Client: The target is a four helix bundle protein from Prevotellaceae.

Target sequence: MELFYYRRLDVYRDAKQLAVNINEVLKSFPKEERYALTSQLQRASTSVMFNIAEGFGRYSSKERTHFLDIANGSLMEVSSQIELAEAYHYISTTQREEFDNQILSIVKQLAGLRKALLQSPNSSSLITK

Starting minibinder: PSPETVERVREGALAREELMRRLGVDYDPGEDDSMARAAASLRERHPEDADPVLLLLDMAFLVEHGQVNPELMADHDEAVERVREAIRRQ

Predicted starting complex, target first:
């Protein structure tokens, strides 16, 4: 059994993969961006997975929702920074579209989890029957 | 999720509920702070049972909201077995 079960969650794995994929494209960014867009994008992309992990280390719906909201905010930052990277021609339109798809998938998963936490934080229709 | 997965998760929830009752760990699914208190009690008083019980507490929520995969279900089944063994020891 996994020691930290949040590592089994699809939303966490997708966020980790997004961070890995972003790190790959950052290797090609100009050195002038090292302490600017490169650093900002590294920070925002890793923040997504870290806040998902923080949320699922909590057992209060308020704390879980808070960290999931922070993770979603970091996803919006990544989306904006990726659009700028495309505008600067650091990544292709195809790469930007691929990142948009990864980001959207995570946004949808977080929204579903958040909605469930607000409606019935400690119960589920699968169990209450 | 498949009807088979749903039934497995329900069986795990029942086993978890029984063990928590036998350990004297109070839990009210309608009260938000109850899960956090149960987690603290389990980790302090019953550390050997905490991880499997806490996974099973979240499983129906996770499966219902699209967080099901074969590795998670394998961990679920192991947690159920650990909980059933703990029940037999009570």

Consultant: Every structure and outcome here is a computed prediction, not a laboratory measurement.

Client: What happens if the binder's phenylalanine 61 goes to tryptophan and valine 68 to alanine?

Consultant: Phe61 rests against target Phe56, Leu113, Ala116 and Leu117, while Val68 grazes target Asp10. The mutant is more likely to bind, by the model, and becomes the baseline. Trp61 keeps most of those contacts, reaches target Arg64 and hydrogen-bonds to Leu113's backbone. Its larger ring and NH group may suit this hydrophobic patch, though Ala68 could contribute.

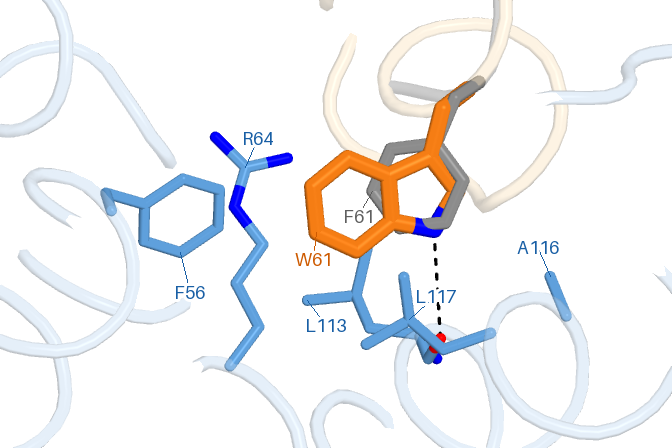
Phenylalanine 61 (gray) to tryptophan (orange), with target Phe56, Arg64, Leu113, Ala116 and Leu117 in blue. Throughout, dashed lines are the polar contacts of just the one model drawn; the text goes by what most predictions agree on, which may be fewer bonds.

Client: And leucine 55 to isoleucine, leucine 62 to histidine and asparagine 69 to aspartate?

Consultant: Leu55 touches target Glu2 and Tyr5; Leu62, target Tyr5, Leu9 and Phe56. Asn69 hydrogen-bonds to target Asp10 and Arg8's backbone. These mutations are predicted to weaken binding greatly, leaving no reliable pose. Histidine may be too polar for that site, and Asp69 may repel target Asp10.

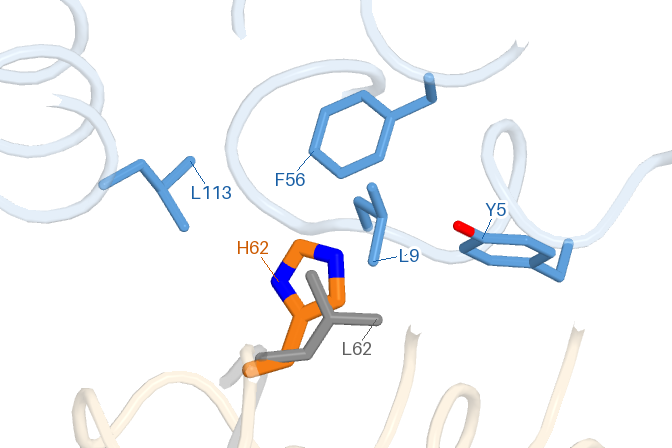
Leucine 62 to histidine, overlaid on the baseline's pose, with target Tyr5, Leu9, Phe56 and Leu113.

Client: What about alanine 60 to tyrosine and tryptophan 61 to threonine?

Consultant: Ala60 touches target Ile127, and Trp61 fills the patch around target Leu113. By the model, binding is far less likely, with no dependable placement. Threonine probably leaves the patch underfilled, and tyrosine may crowd its surroundings.

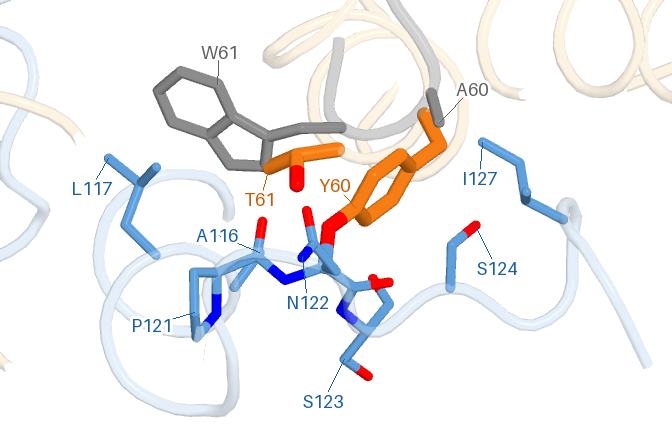
Tryptophan 61 to threonine and alanine 60 to tyrosine, with target Ala116, Leu117, Pro121 and Ile127.

Client: Aspartate 49 to histidine, with asparagine 69 to threonine?

Consultant: Asp49 has no lasting target contact; Asn69 bonds to target Asp10 and Arg8's backbone. The pair is predicted to strengthen binding and joins the baseline. Thr69 keeps only the backbone bond, His49 stays clear of the target, and binder Gln67 gains target Leu9. The Asp10 bond seems dispensable, but the contacts don't clearly explain the gain.

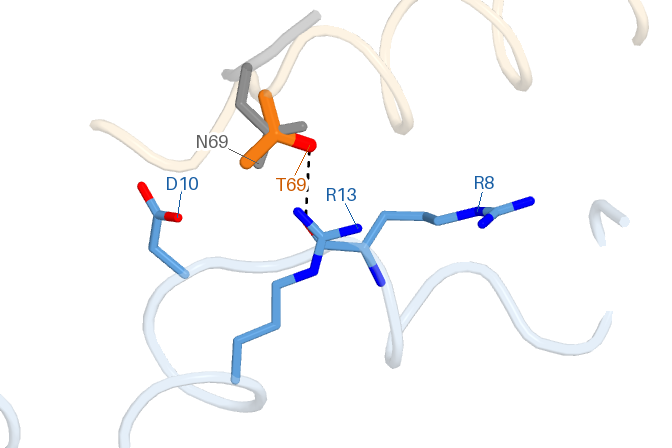
Asparagine 69 to threonine, with target Arg8, Asp10 and Arg13.

Client: How about alanine 60 to proline, tryptophan 61 to phenylalanine and histidine 65 to alanine?

Consultant: Ala60 now skims target Ser124 and Leu126, Trp61 holds its patch, and His65 touches target Gly112 and Ala116. Predicted binding is essentially unchanged, so the baseline stays. Phe61 lacks the hydrogen bond, but Pro60 meets target Ile127 and Ala65 meets target Leu113, perhaps compensating.

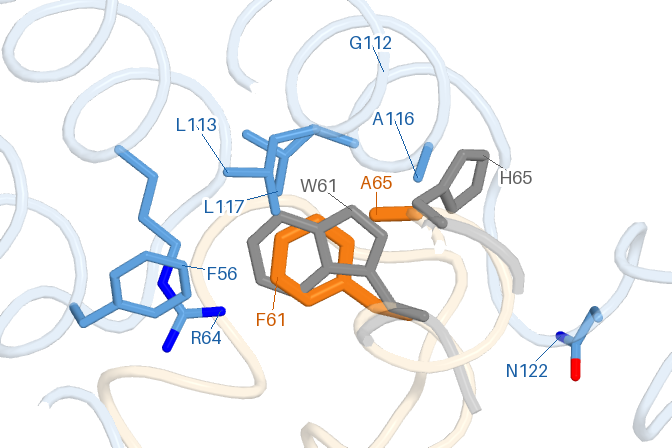
Tryptophan 61 to phenylalanine and histidine 65 to alanine, with target Phe56, Gly112, Leu113 and Ala116.

Client: Proline 29 to aspartate, plus glutamine 67 to isoleucine?

Consultant: Pro29 touches target Ser123. Gln67 lies against target Leu9 and Val11, hydrogen-bonding to Gln109 and the backbones of Asp10 and Val11. The mutant is much less likely to bind, by the model, and has no convincing pose. Isoleucine's side chain cannot hydrogen-bond, a plausible cause, though losing proline may also loosen the binder's loop.

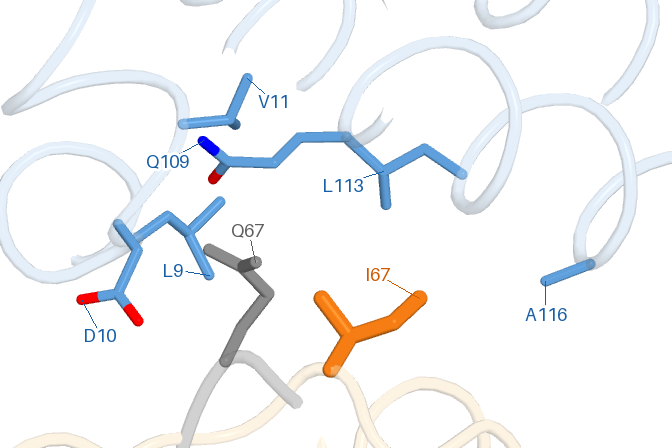
Glutamine 67 to isoleucine, with target Leu9, Asp10, Val11 and Gln109.

Client: What of methionine 35 to alanine, tryptophan 61 to phenylalanine and leucine 62 to phenylalanine?

Consultant: Met35 touches target Tyr59 and Asn122, while Trp61 and Leu62 meet at target Phe56. The set is predicted to weaken binding. Ala35 hardly reaches its partners, Phe61 loses target Phe56, Arg64 and the hydrogen bond, and Phe62 keeps leucine's contacts. Thinner packing may be responsible, though Phe61 is tolerated in other company.

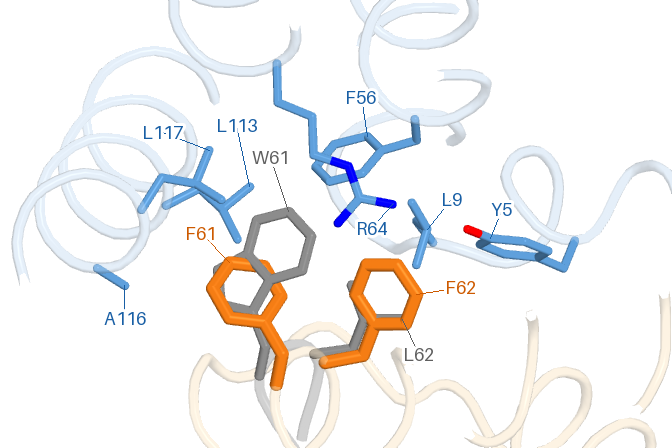
Tryptophan 61 and leucine 62 each to phenylalanine, with target Tyr5, Leu9, Phe56 and Leu113.

Client: Arginine 10 to tyrosine, methionine 35 to phenylalanine and aspartate 75 to tyrosine?

Consultant: Arg10 hydrogen-bonds to target Leu126's backbone, Met35 touches target Tyr59 and Asn122, and Asp75 forms a salt bridge with target Arg8. Binding becomes far less likely, by the model. Tyr10 shifts to target Lys129, Phe35 keeps both partners, and Tyr75 spreads over target Met1, Glu2, Tyr5 and Arg8. The lost salt bridge and Arg10 bond may outweigh that packing.

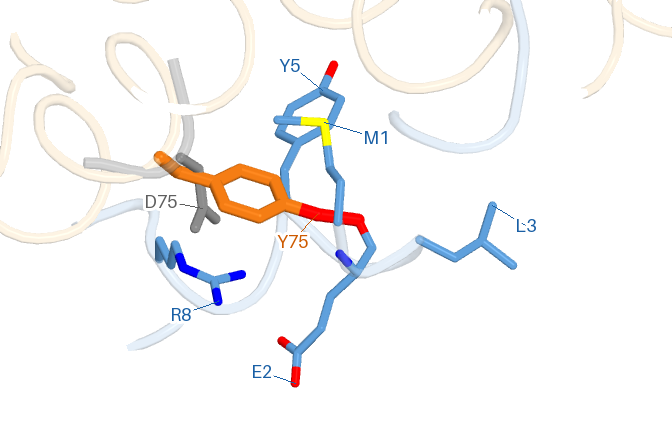
Aspartate 75 to tyrosine, with target Met1, Glu2, Tyr5 and Arg8.

Client: And methionine 35 to isoleucine with aspartate 51 to phenylalanine?

Consultant: Met35 leans on target Tyr59 and Asn122, and Asp51 on target Leu3. Together these are predicted to weaken binding sharply. Phe51 gains no partners, and both Ile35 and binder Ala36 lose target Tyr59. Branched isoleucine may fit that ring poorly.

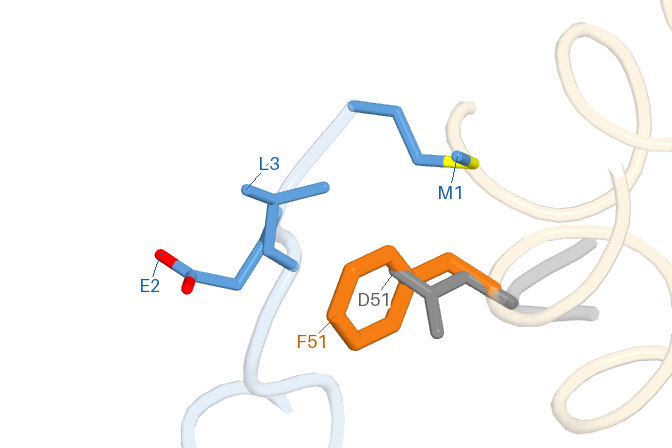
Aspartate 51 to phenylalanine, with target Met1, Glu2 and Leu3.

Client: Valine 9 to phenylalanine, glutamate 64 to glycine and aspartate 75 to tyrosine?

Consultant: Val9 has no stable target contact, Glu64 hydrogen-bonds to target Ser125 and Leu126's backbone, and Asp75 pairs with target Arg8. By the model, this mutant is much less likely to bind. Neither Phe9 nor Gly64 engages the target. Tyr75 hydrogen-bonds to target Arg8 but cannot balance its charge, and glycine may destabilize the binder's helix.

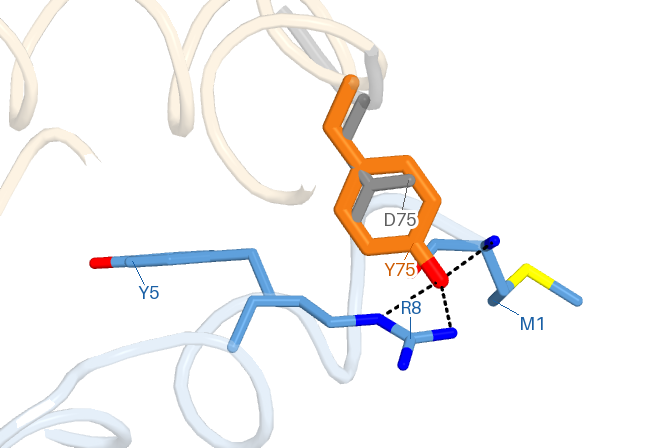
Aspartate 75 to tyrosine, with target Met1, Tyr5 and Arg8.

Client: What about alanine 39 to leucine, alanine 79 to isoleucine and arginine 82 to histidine?

Consultant: Ala39 touches target Tyr59. Ala79 and Arg82 touch target Glu2, the arginine through a salt bridge. A large weakening of binding is predicted, with no trustworthy pose. Bulkier residues may not fit the alanine sites, and mostly neutral histidine would probably forfeit the bridge.

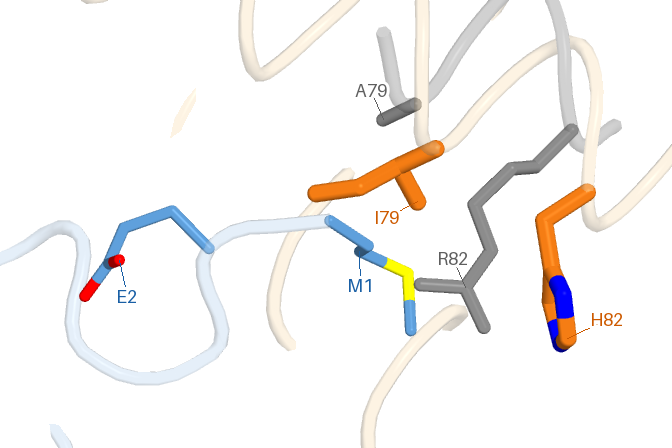
Arginine 82 to histidine and alanine 79 to isoleucine, with target Met1 and Glu2.

Client: Glutamate 17 to arginine, aspartate 51 to leucine and histidine 65 to alanine?

Consultant: Glu17 makes no regular target contact, Asp51 touches target Leu3, and His65 touches target Gly112 and Ala116. The mutant is more likely to bind, by the model, and becomes the baseline. Leu51 covers target Met1, Leu3 and Tyr5, Ala65 meets target Leu113, and Arg17 brushes target Thr128. Binder Arg43 and Leu54 gain hydrogen bonds to target Tyr59 and Tyr5, respectively. Leucine may fit this greasy corner better than aspartate or rigid phenylalanine, but its effect isn't isolated.

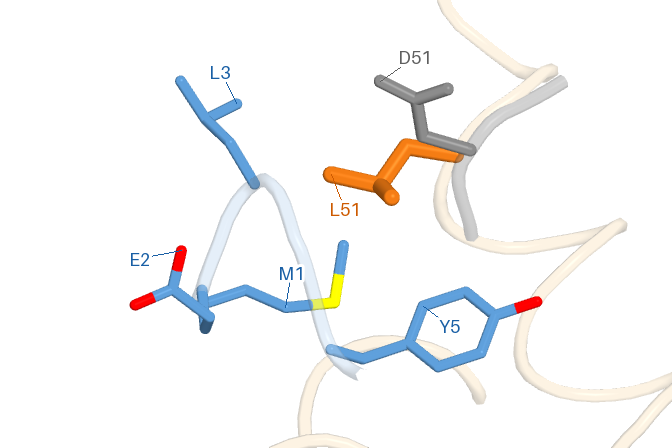
Aspartate 51 to leucine, with target Met1, Glu2, Leu3 and Tyr5.

Client: Valine 6 to isoleucine, with glutamine 67 to leucine?

Consultant: Val6 touches target Leu126, and Gln67 bonds to target Asp10, Val11 and Gln109. The mutations are predicted to weaken binding severely. Ile6 scarcely reaches its partner, and Leu67 retains only packing against target Leu113. As with isoleucine there, the missing amide is a likely cause.

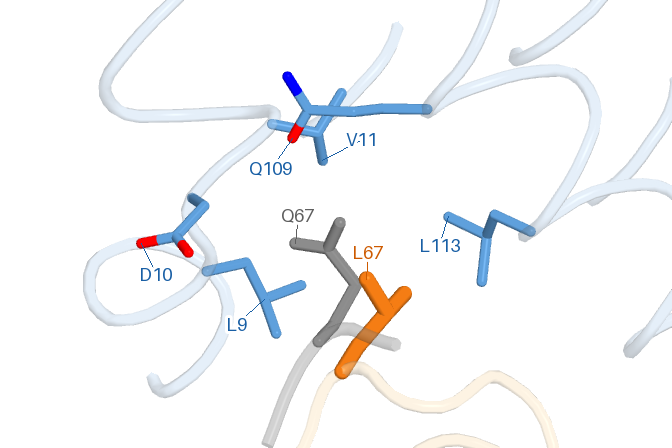
Glutamine 67 to leucine, with target Leu9, Asp10, Val11, Gln109 and Leu113.

Client: Proline 29 to alanine and leucine 55 to glutamate?

Consultant: Pro29 sits against target Pro121, and Leu55 against target Tyr5. This pair is far less likely to bind, by the model. Ala29 moves to target Ser123. Glu55 still touches target Tyr5, but binder Leu51 and Leu54 lose it, suggesting that a charge disturbs this cluster.

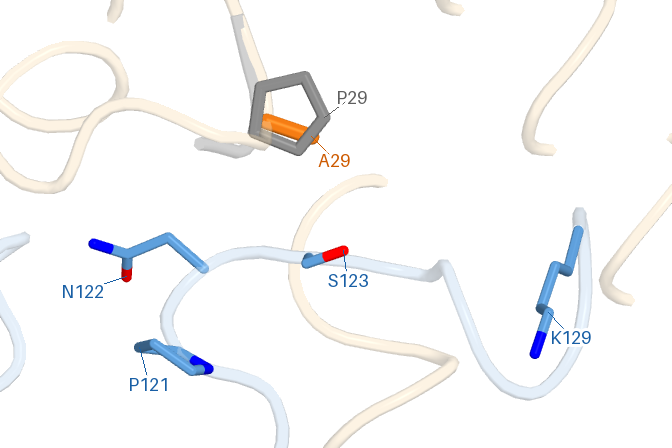
Proline 29 to alanine, with target Pro121, Asn122, Ser123 and Lys129.

Client: How about alanine 60 to serine and aspartate 75 to phenylalanine?

Consultant: Ala60 touches target Ile127; Asp75 pairs with target Arg8 and bonds to Glu2's backbone. They are predicted to weaken binding substantially. Ser60 keeps its contact and adds target Lys129. Phe75 packs broadly but loses both polar links, again suggesting that a ring cannot replace the charge.

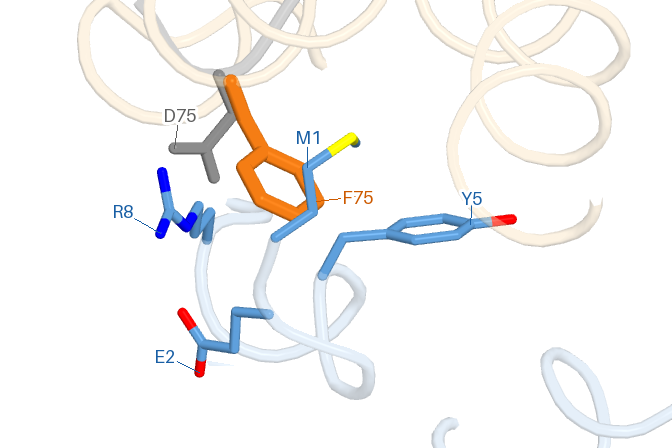
Aspartate 75 to phenylalanine, with target Met1, Glu2, Tyr5 and Arg8.

Client: And leucine 55 to serine with alanine 60 to leucine?

Consultant: Leu55 touches target Tyr5, and Ala60 target Ile127. By the model, binding is much less likely. Ser55 only grazes target Met1, Leu60 holds no target contact, and binder Leu51 and Leu54 again lose target Tyr5. Serine is probably too small and polar to support that cluster.

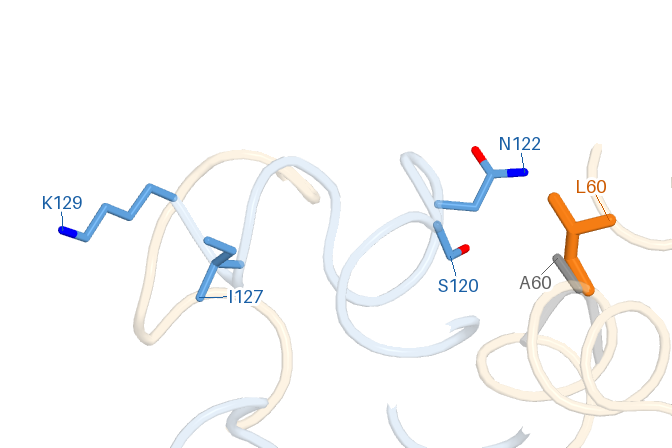
Alanine 60 to leucine, with target Ser120, Asn122, Ile127 and Lys129.

Client: Which design comes out best?

Consultant: The baseline carrying Arg17, His49, Leu51, Trp61, Ala65, Ala68 and Thr69. By the model, it is far more likely to bind than the start, and its interface is confidently predicted.

Final sequence: PSPETVERVREGALARRELMRRLGVDYDPGEDDSMARAAASLRERHPEHALPVLLLLDMAWLVEAGQATPELMADHDEAVERVREAIRRQ

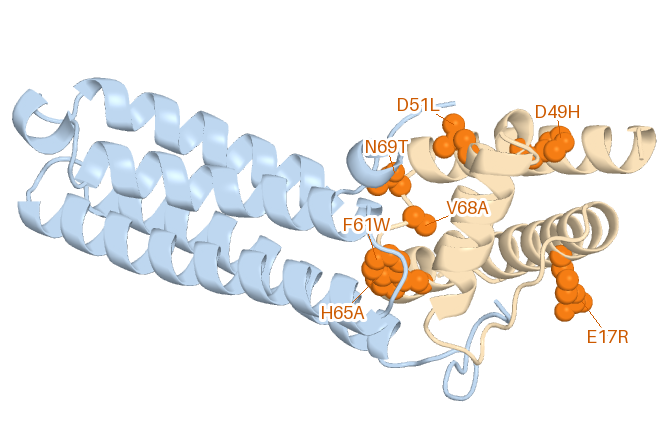
The final complex, with the target pale blue, the binder pale orange and side chains differing from the start as orange spheres.

Client: What does this target want from a binder?

Consultant: The predictions favor a hydrophobic center: an aromatic, probably tryptophan, at binder position 61 against target Phe56, Leu113 and Leu117, and leucines at 51, 55 and 62 around target Tyr5. They also favor Met35 against target Tyr59 and compact residues at 39, 60 and 65. Polar anchors complete the interface: Gln67 for target Asp10, Val11 and Gln109, and Asp75 for target Arg8.

They disfavor polar residues at 55, 61 or 62, bulk at 60, hydrophobic replacements at 67 and aromatics at 75, however many contacts those add. Since the mutations come in groups, each preference remains an inference.